# Antibody mutations against a TRAM domain-containing protein

The target was a TRAM domain-containing protein from Halobacteriales.

Target sequence: MHGNTPYAGRPDEGETTSDRRRSVRRDLASVTASTRSLLTDDFVVGGEVTDGADGLSATVAVRPPVGQVVTVELAPEDLTGDLAPELAAGAALQVLNAPKGVPDHAS

Starting Fv, with heavy (HC) and light (LC) chains each numbered sequentially: VH: EVQLVESGGGLVQPGRSLRLSCTASGFFFRLYKMSWVRQAPGKGLEWVAEIRSRSSTGHTEYAESVKGRFTISRDDSKSIVYLQMNSLRTEDTALYYCTRINLELDEDGSKTYQYMDVWGKGTTVTVSS VL: DIQMTQSPSSVSASVGDRVTITCRASQSISNNLNWYQQKPGKAPKLLIYAASTLQSGVPSRFSGSGSGTDFTLTISSLQPEDFASYFCQQAYSYPWTFGGGTKVEME

Predicted structure:
């Protein structure tokens, strides 16, 4: 069970589930690669396809060198090319908004 | 600075409607789930509604007590979350908070954690005849 | 719905005391549990997520533990600013639900 999915009971099985999963993973790979290309290599970009209550979901995360990880969970139809610049901007904003030093280690 | 500012609360009679607004600033609003949580006078916290980030289909969730009466929506161009409250009842009397939901993957990427990392100051709704 | 039972409902304590608050879920929620602090007249503030992960900027005197159904928030040495109400919240499945709260007040 996916603990943060909103609802079970409407599986999406019209076409082969394998084909849909492969297509979403391909789109995810494209978005993560594009996001990496917009950032310096001290940002870590990753993603995962999961089964949700109402079908497949894609999760994309960007860990900046400082500040909070930016994570989005999307339906496949929202995994579009314009996500990469938004994720990159959101992650870069975490660096710009971090206080001088690294306060989240509670020094 | 990350901020959420709620507005639109007030005193209304049962059966009437109100629309609450929550204006967000200081973060990339479109990337985040947003929610509403309420607190009746002297009581605990109750989650009310949630709207998914970047939703092209309006993926929303509601507490059973408000389903069919309340509608959460968002305007990403203005960075605003709305709560349309119809058919208000006295038990809807509460301080209503707008919240930002953050997501995090665990180390191996198999689990997602959700939490409300930013809260507004709230706006008061009083439903009284 | 997952019910969250929090105890005690209130505790009287002095500065320097160790305070322990418990939260029990009506079913296993793994470690998908959050803790919030609410001072009088203020909005709640996130302290801990994922049962034991301290939010950035939260003092290290706060700690969380537990998994499954039983969870604990500990304040190792109470400070004047810690007199507040504390709420647990499960984020395992919709609807999100909160514990009833624990008021920590000056003895």
């Amino acid at each position: 069970m996916h603990g943060n999915t909103p609802y079970a009971g409407r599986p999406d099985e019209g076409e082969t589930t394998s084909d849909r999963r492969r297509s979403v993973r391909r789109d995810l790979a494209s978005v993560t690669a594009s996001t990496r290309s917009l950032l310096t290599d001290d940002f870590v970009v990753g993603g995962e396809v999961t089964d949700g209550a109402d079908g497949l979901s894609a999760t994309v995360a960007v860990r900046p060198p400082v500040g909070q990880v930016v994570t989005v969970e999307l339906a496949p139809e929202d995994l579009t090319g314009d996500l990469a610049p938004e994720l990159a901007a959101g992650a870069a904003l975490q660096v710009l908004n971090a206080p001088k030093g690294v306060p989240d280690h509670a020094s | 600075e990350v901020q959420l500012v709620e507005s639109g609360g007030g005193l209304v009679q049962p059966g009437r409607s109100l629309r609450l607004s929550c204006t967000a600033s200081g973060f990339f609003f479109r990337l985040y789930k947003m929610s509403w949580v309420r607190q009746a006078p002297g009581k605990g916290l109750e989650w009310v509604a949630e709207i998914r980030s970047r939703s092209s289909t309006g993926h929303t969730e509601y507490a059973e007590s408000v389903k069919g009466r309340f509608t959460i929506s968002r305007d990403d161009s203005k960075s605003i979350v709305y709560l349309q409250m119809n058919s208000l009842r006295t038990e809807d009397t509460a301080l209503y908070y707008c919240t930002r939901i953050n997501l995090e993957l665990d180390e191996d990427g198999s689990k997602t954690y959700q939490y409300m990392d930013v809260w507004g100051k709230g706006t008061t709704v009083t439903v009284s005849s | 719905d997952i019910q969250m039972t929090q105890s005690p409902s209130s505790v009287s304590a002095s500065v320097g005391d160790r305070v322990t608050i418990t939260c029990r879920a009506s079913q296993s929620i793994s470690n998908n549990l959050n803790w919030y602090q609410q001072k009088p007249g203020k909005a709640p503030k996130l302290l801990i997520y994922a049962a034991s992960t301290l939010q950035s900027g939260v003092p290290s005197r706060f700690s969380g533990s537990g998994s499954g159904t039983d969870f604990t928030l500990t304040i190792s040495s109470l400070q004047p600013e810690d007199f507040a109400s504390y709420f647990c919240q499960q984020a395992y499945s919709y609807p999100w639900t909160f514990g009833g709260g624990t008021k920590v007040e000056m003895e």

All structures and binding effects here were computed, not measured.

## Round 1: HC R30I, L103A and Q114S

Introducing these three mutations brought a steep decline in predicted binding. HC R30 had formed salt bridges with target D82 and E86, HC L103 had packed against target T71 and V72, and HC Q114 had rested on target N4. The variant could not be placed reliably. Losing both charge pairing and packing was a plausible cause, though no single mutation could be blamed.

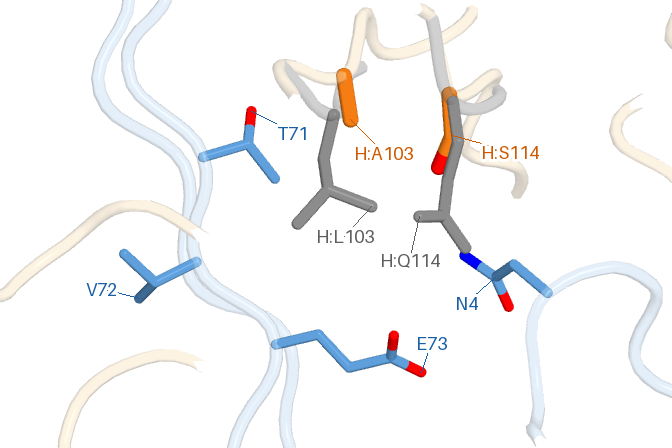
HC L103A and Q114S overlaid on the earlier pose near target N4, T71, V72 and E73, with old side chains gray, new ones orange and target residues blue. In every panel, a dashed line is a polar contact in that particular model; the text goes by what most predictions agree on, which may be fewer bonds.

## Round 2: HC L103N

HC L103N was likely a setback, and its binding geometry was uncertain. Asparagine is close to leucine in size but polar, so the target strand at T71 and V72 probably preferred a hydrophobic partner at this CDR-H3 position.

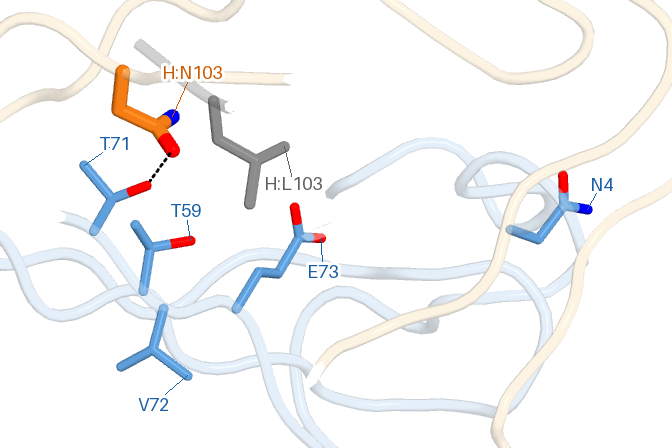
HC L103N with target N4, T59, T71, V72 and E73.

## Round 3: LC S93Y

As a variant of the best design so far, LC S93Y was predicted to bind about equally well. The CDR-L3 serine had only grazed target G3, and the larger tyrosine found no lasting partner. The salt bridge from HC R30 to target D82 also disappeared, suggesting that it was dispensable.

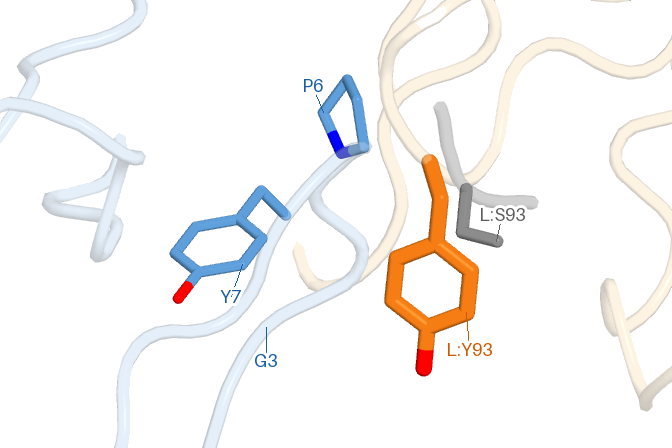
LC S93Y near target G3, P6 and Y7.

## Round 4: HC Y32K

The expected effect of HC Y32K on affinity was severely detrimental. This CDR-H1 tyrosine had only brushed target V70 and Q94, too little to explain the loss, and the variant gave no dependable complex. Perhaps the ring supported the binder's loops, or a charge was unwelcome beside the target valine.

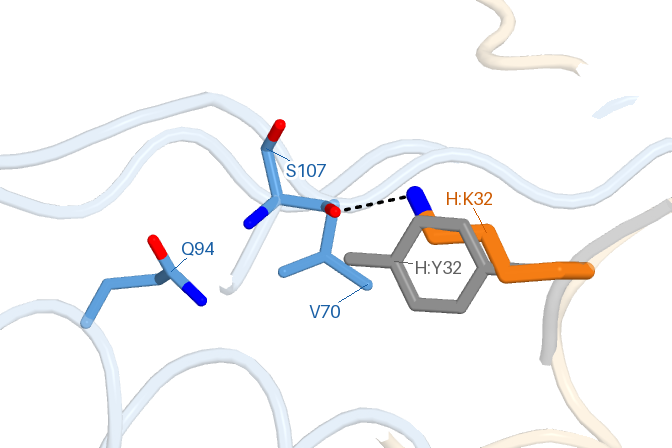
HC Y32K with target V70, Q94 and S107.

## Round 5: LC Q55S

Introducing LC Q55S gave no real shift in modelled binding. The CDR-L2 glutamine had scarcely reached target Q68, so shortening it to a serine with no stable contact apparently cost little.

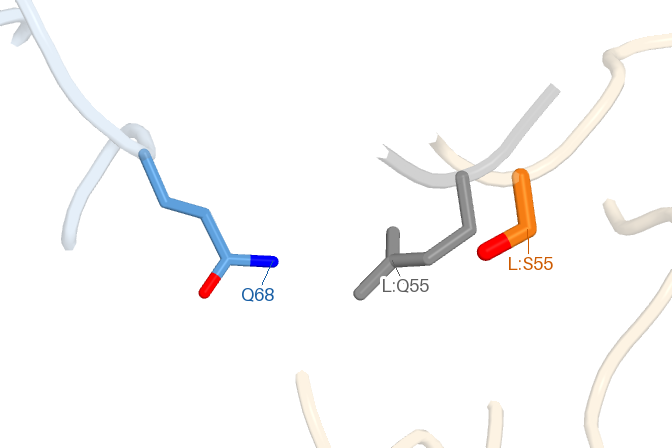
LC Q55S beside target Q68.

## Round 6: HC R54F, N102H and Q114K

This combination was predicted to be a wash. In CDR-H2, HC R54 had packed against target L74 and L83, hydrogen-bonded to T80 and the D78 backbone, and formed salt bridges with D82 and E86. Phenylalanine offered only packing, against target V72, L74, L83 and E86.

Meanwhile, HC H102 met target V69, and HC K114 traded target N4 for a salt bridge with E73. The binder shifted, and the gains may have offset the losses.

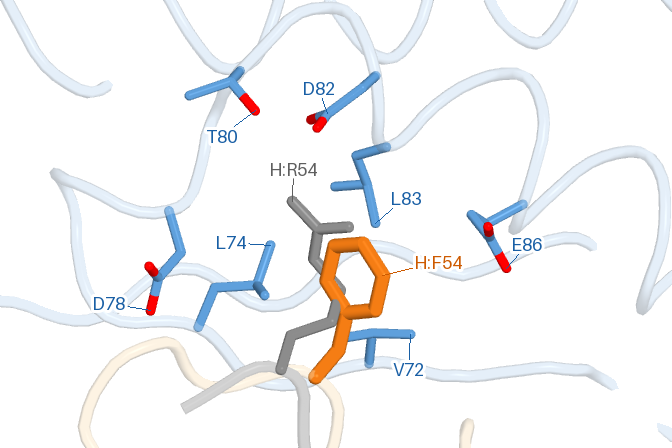
HC R54F among target V72, L74, D78, T80, D82, L83 and E86.

## Round 7: HC S55A

The HC S55A variant was computed to be about as effective a binder as the best design so far. Both serine and alanine only skimmed target D78, so the hydroxyl seemed unimportant. The binder's position changed, and HC R52 gained a hydrogen bond to target S57 without evident benefit.

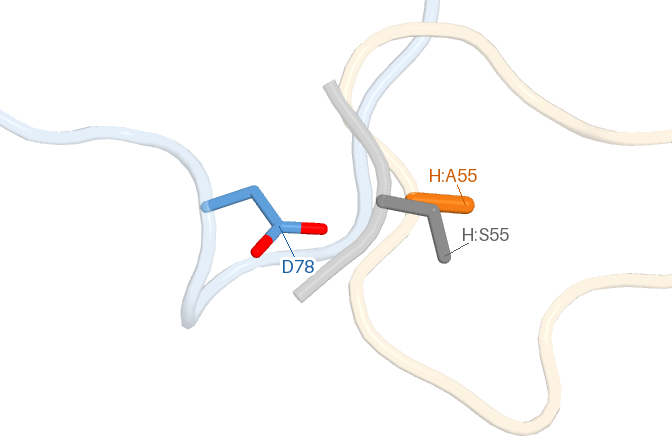
HC S55A beside target D78.

## Round 8: HC S56Y, LC Y92R and LC Y94V

The predicted effect of this trio on affinity was detrimental. HC S56 had hydrogen-bonded to target D78, LC Y92 had lightly touched target H2, G3 and N4, and LC Y94 had lacked a consistent partner. A bulky tyrosine may have disrupted the serine's bond, but with three mutations and no trustworthy structure, the cause stayed open.

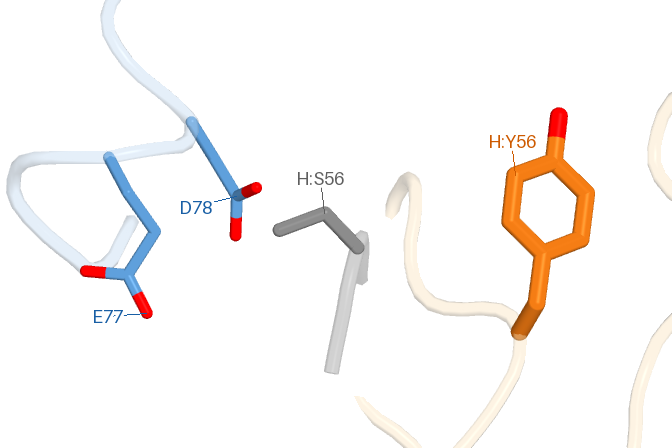
HC S56Y overlaid on the earlier pose near target E77 and D78.

## Round 9: HC F28V, HC N102H and LC N31S

Introducing this set produced a large improvement in predicted binding, and it replaced the start as the best design so far. The smaller HC V28 kept phenylalanine's contacts with target E86 and A89 and added G90, where the lack of a side chain permits a close approach to the helix.

HC N102 had hardly reached target Q68, whereas histidine packed against it and hydrogen-bonded to the V69 backbone. Elsewhere, HC T57 picked up target E77. LC position 31 made no persistent contact before or after, so the HC mutations were the likelier contributors, although neither was tested alone.

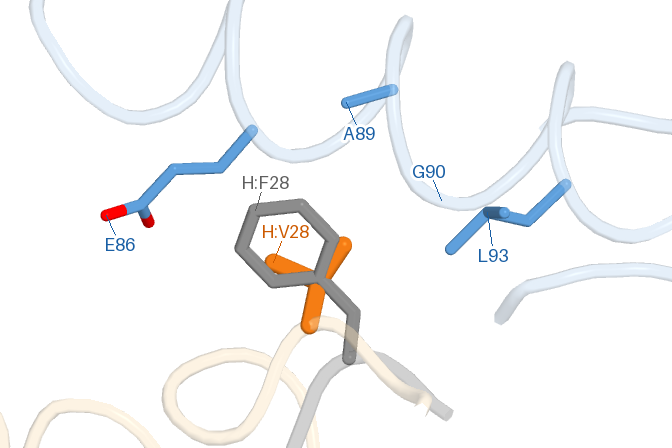
HC F28V with target E86, A89, G90 and L93.

## Round 10: HC V28P

HC V28P was likely a major setback. Proline kept the contact with target G90 but lost E86 and A89, and HC T57 let go of target E77. Its constrained backbone may have bent CDR-H1 away from the helix. Valine stayed.

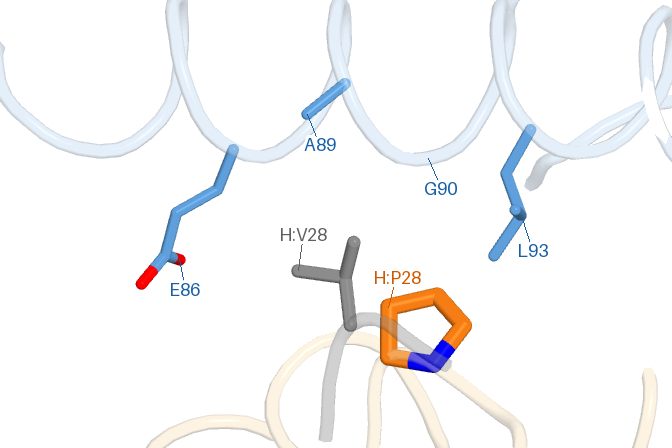
HC V28P with target E86, A89, G90 and L93.

## Round 11: HC R54V

As a variant of the best design so far, HC R54V was a stronger predicted binder, and it was carried forward. Valine gave up arginine's hydrogen bonds and salt bridges, keeping only the packing against target L83. HC R52 gained contact with target L74, while HC K33 lost a salt bridge to target E73 and HC T57 lost target E77.

The contacts alone did not explain the gain. Possibly a compact hydrophobic group suited target L83 better than an arginine, which is costly to desolvate and hold still.

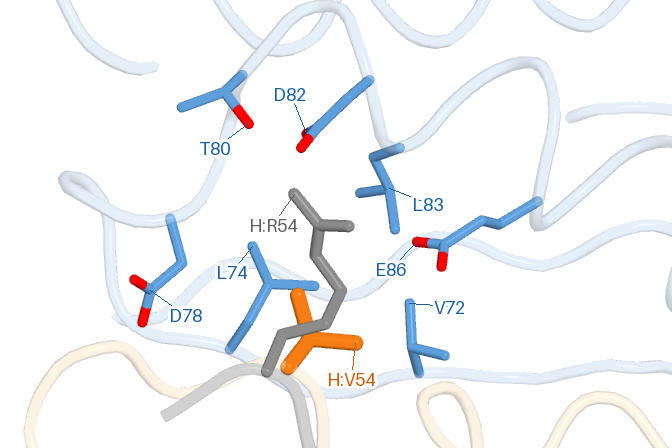
HC R54V among target V72, L74, D78, T80, D82, L83 and E86.

## Round 12: HC R52K

No appreciable effect on affinity was expected from HC R52K. Lysine kept the charge but lost the packing against target L74, while HC L103 gained a backbone hydrogen bond to target T71, perhaps in compensation. Arginine was retained.

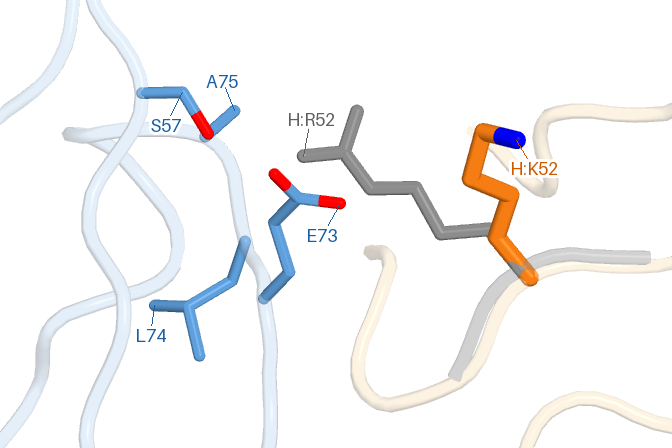
HC R52K near target S57, E73, L74 and A75.

## Round 13: HC L31W, K33D and S56I

Introducing these mutations led to a sharp drop in computed binding, with no reliable placement on the target. HC L31 had nestled against target V72, E86 and L87, where tryptophan may have been too large. HC K33D put a negative charge near target E73, and HC S56I removed a hydroxyl that had bonded to target D78. Any of them could have contributed.

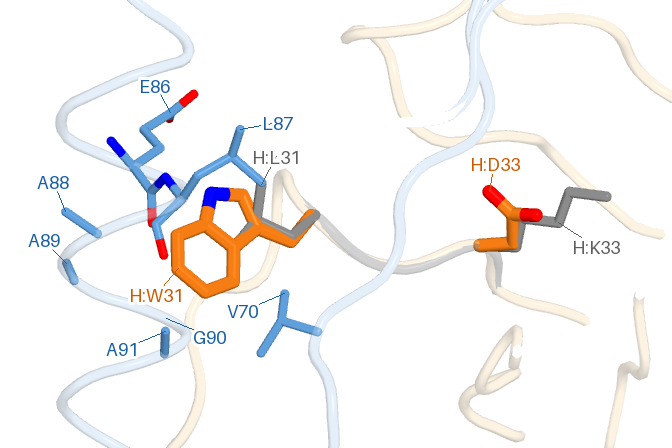
HC L31W and K33D overlaid on the earlier pose near target V70 and E86 through A91.

## Round 14: HC L105P

HC L105P was likely an improvement, and it was kept. Leucine had lain against target T59 and T71, whereas proline sat on V69 and T71. HC L103 gained a backbone hydrogen bond to target T71, HC E104 formed a salt bridge with target R63, and HC H102 swapped its hydrogen bond to target V69 for packing. Proline plausibly held CDR-H3 in a shape that matched the target's strands.

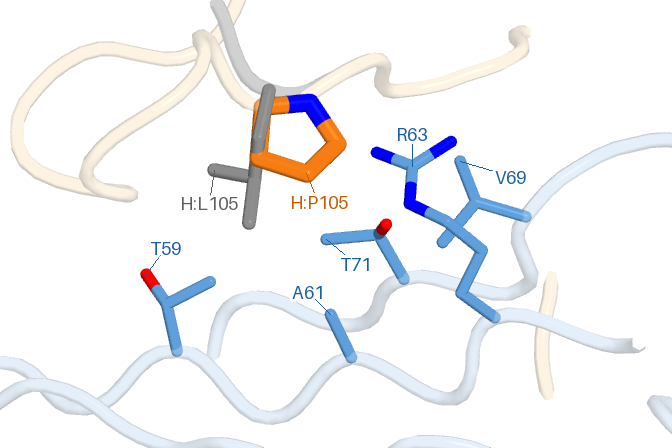
HC L105P with target T59, A61, R63, V69 and T71.

## What this target wants from a binder

The best design overall came from round 14 and carried HC F28V, R54V, N102H and L105P plus LC N31S. It was predicted to bind far better than the start, with a confidently modelled interface.

Final sequence: VH: EVQLVESGGGLVQPGRSLRLSCTASGFVFRLYKMSWVRQAPGKGLEWVAEIRSVSSTGHTEYAESVKGRFTISRDDSKSIVYLQMNSLRTEDTALYYCTRIHLEPDEDGSKTYQYMDVWGKGTTVTVSS VL: DIQMTQSPSSVSASVGDRVTITCRASQSISSNLNWYQQKPGKAPKLLIYAASTLQSGVPSRFSGSGSGTDFTLTISSLQPEDFASYFCQQAYSYPWTFGGGTKVEME

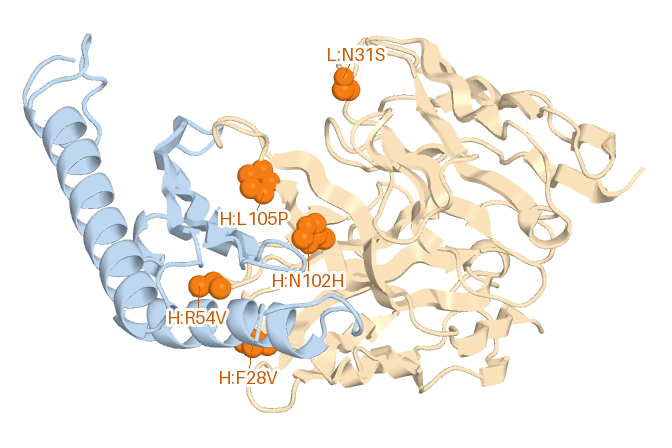
The whole final complex, with the target pale blue, the binder pale orange and side chains that differ from the start as orange spheres.

The predictions favored an interface carried by the HC. Against the target's helical surface, they favored modest hydrophobic side chains: HC V28 on target A89 and G90, HC L31 on L87 and the neighboring strand's V72, and HC V54 on L83. Polar contacts accompanied these, from HC R30 to target E86 and from HC S56 to target D78.

Along target Q68 to E73, they favored histidine at HC 102, a hydrophobic leucine at 103 and a rigid proline at 105, with HC E104 pairing with target R63.

They disfavored proline at HC 28, lysine at HC 32 and asparagine at HC 103. Bulk at HC 31 or 56 and an acid at HC 33 were suspect, though only tested in combinations. Single mutations at the LC fringe made little predicted difference.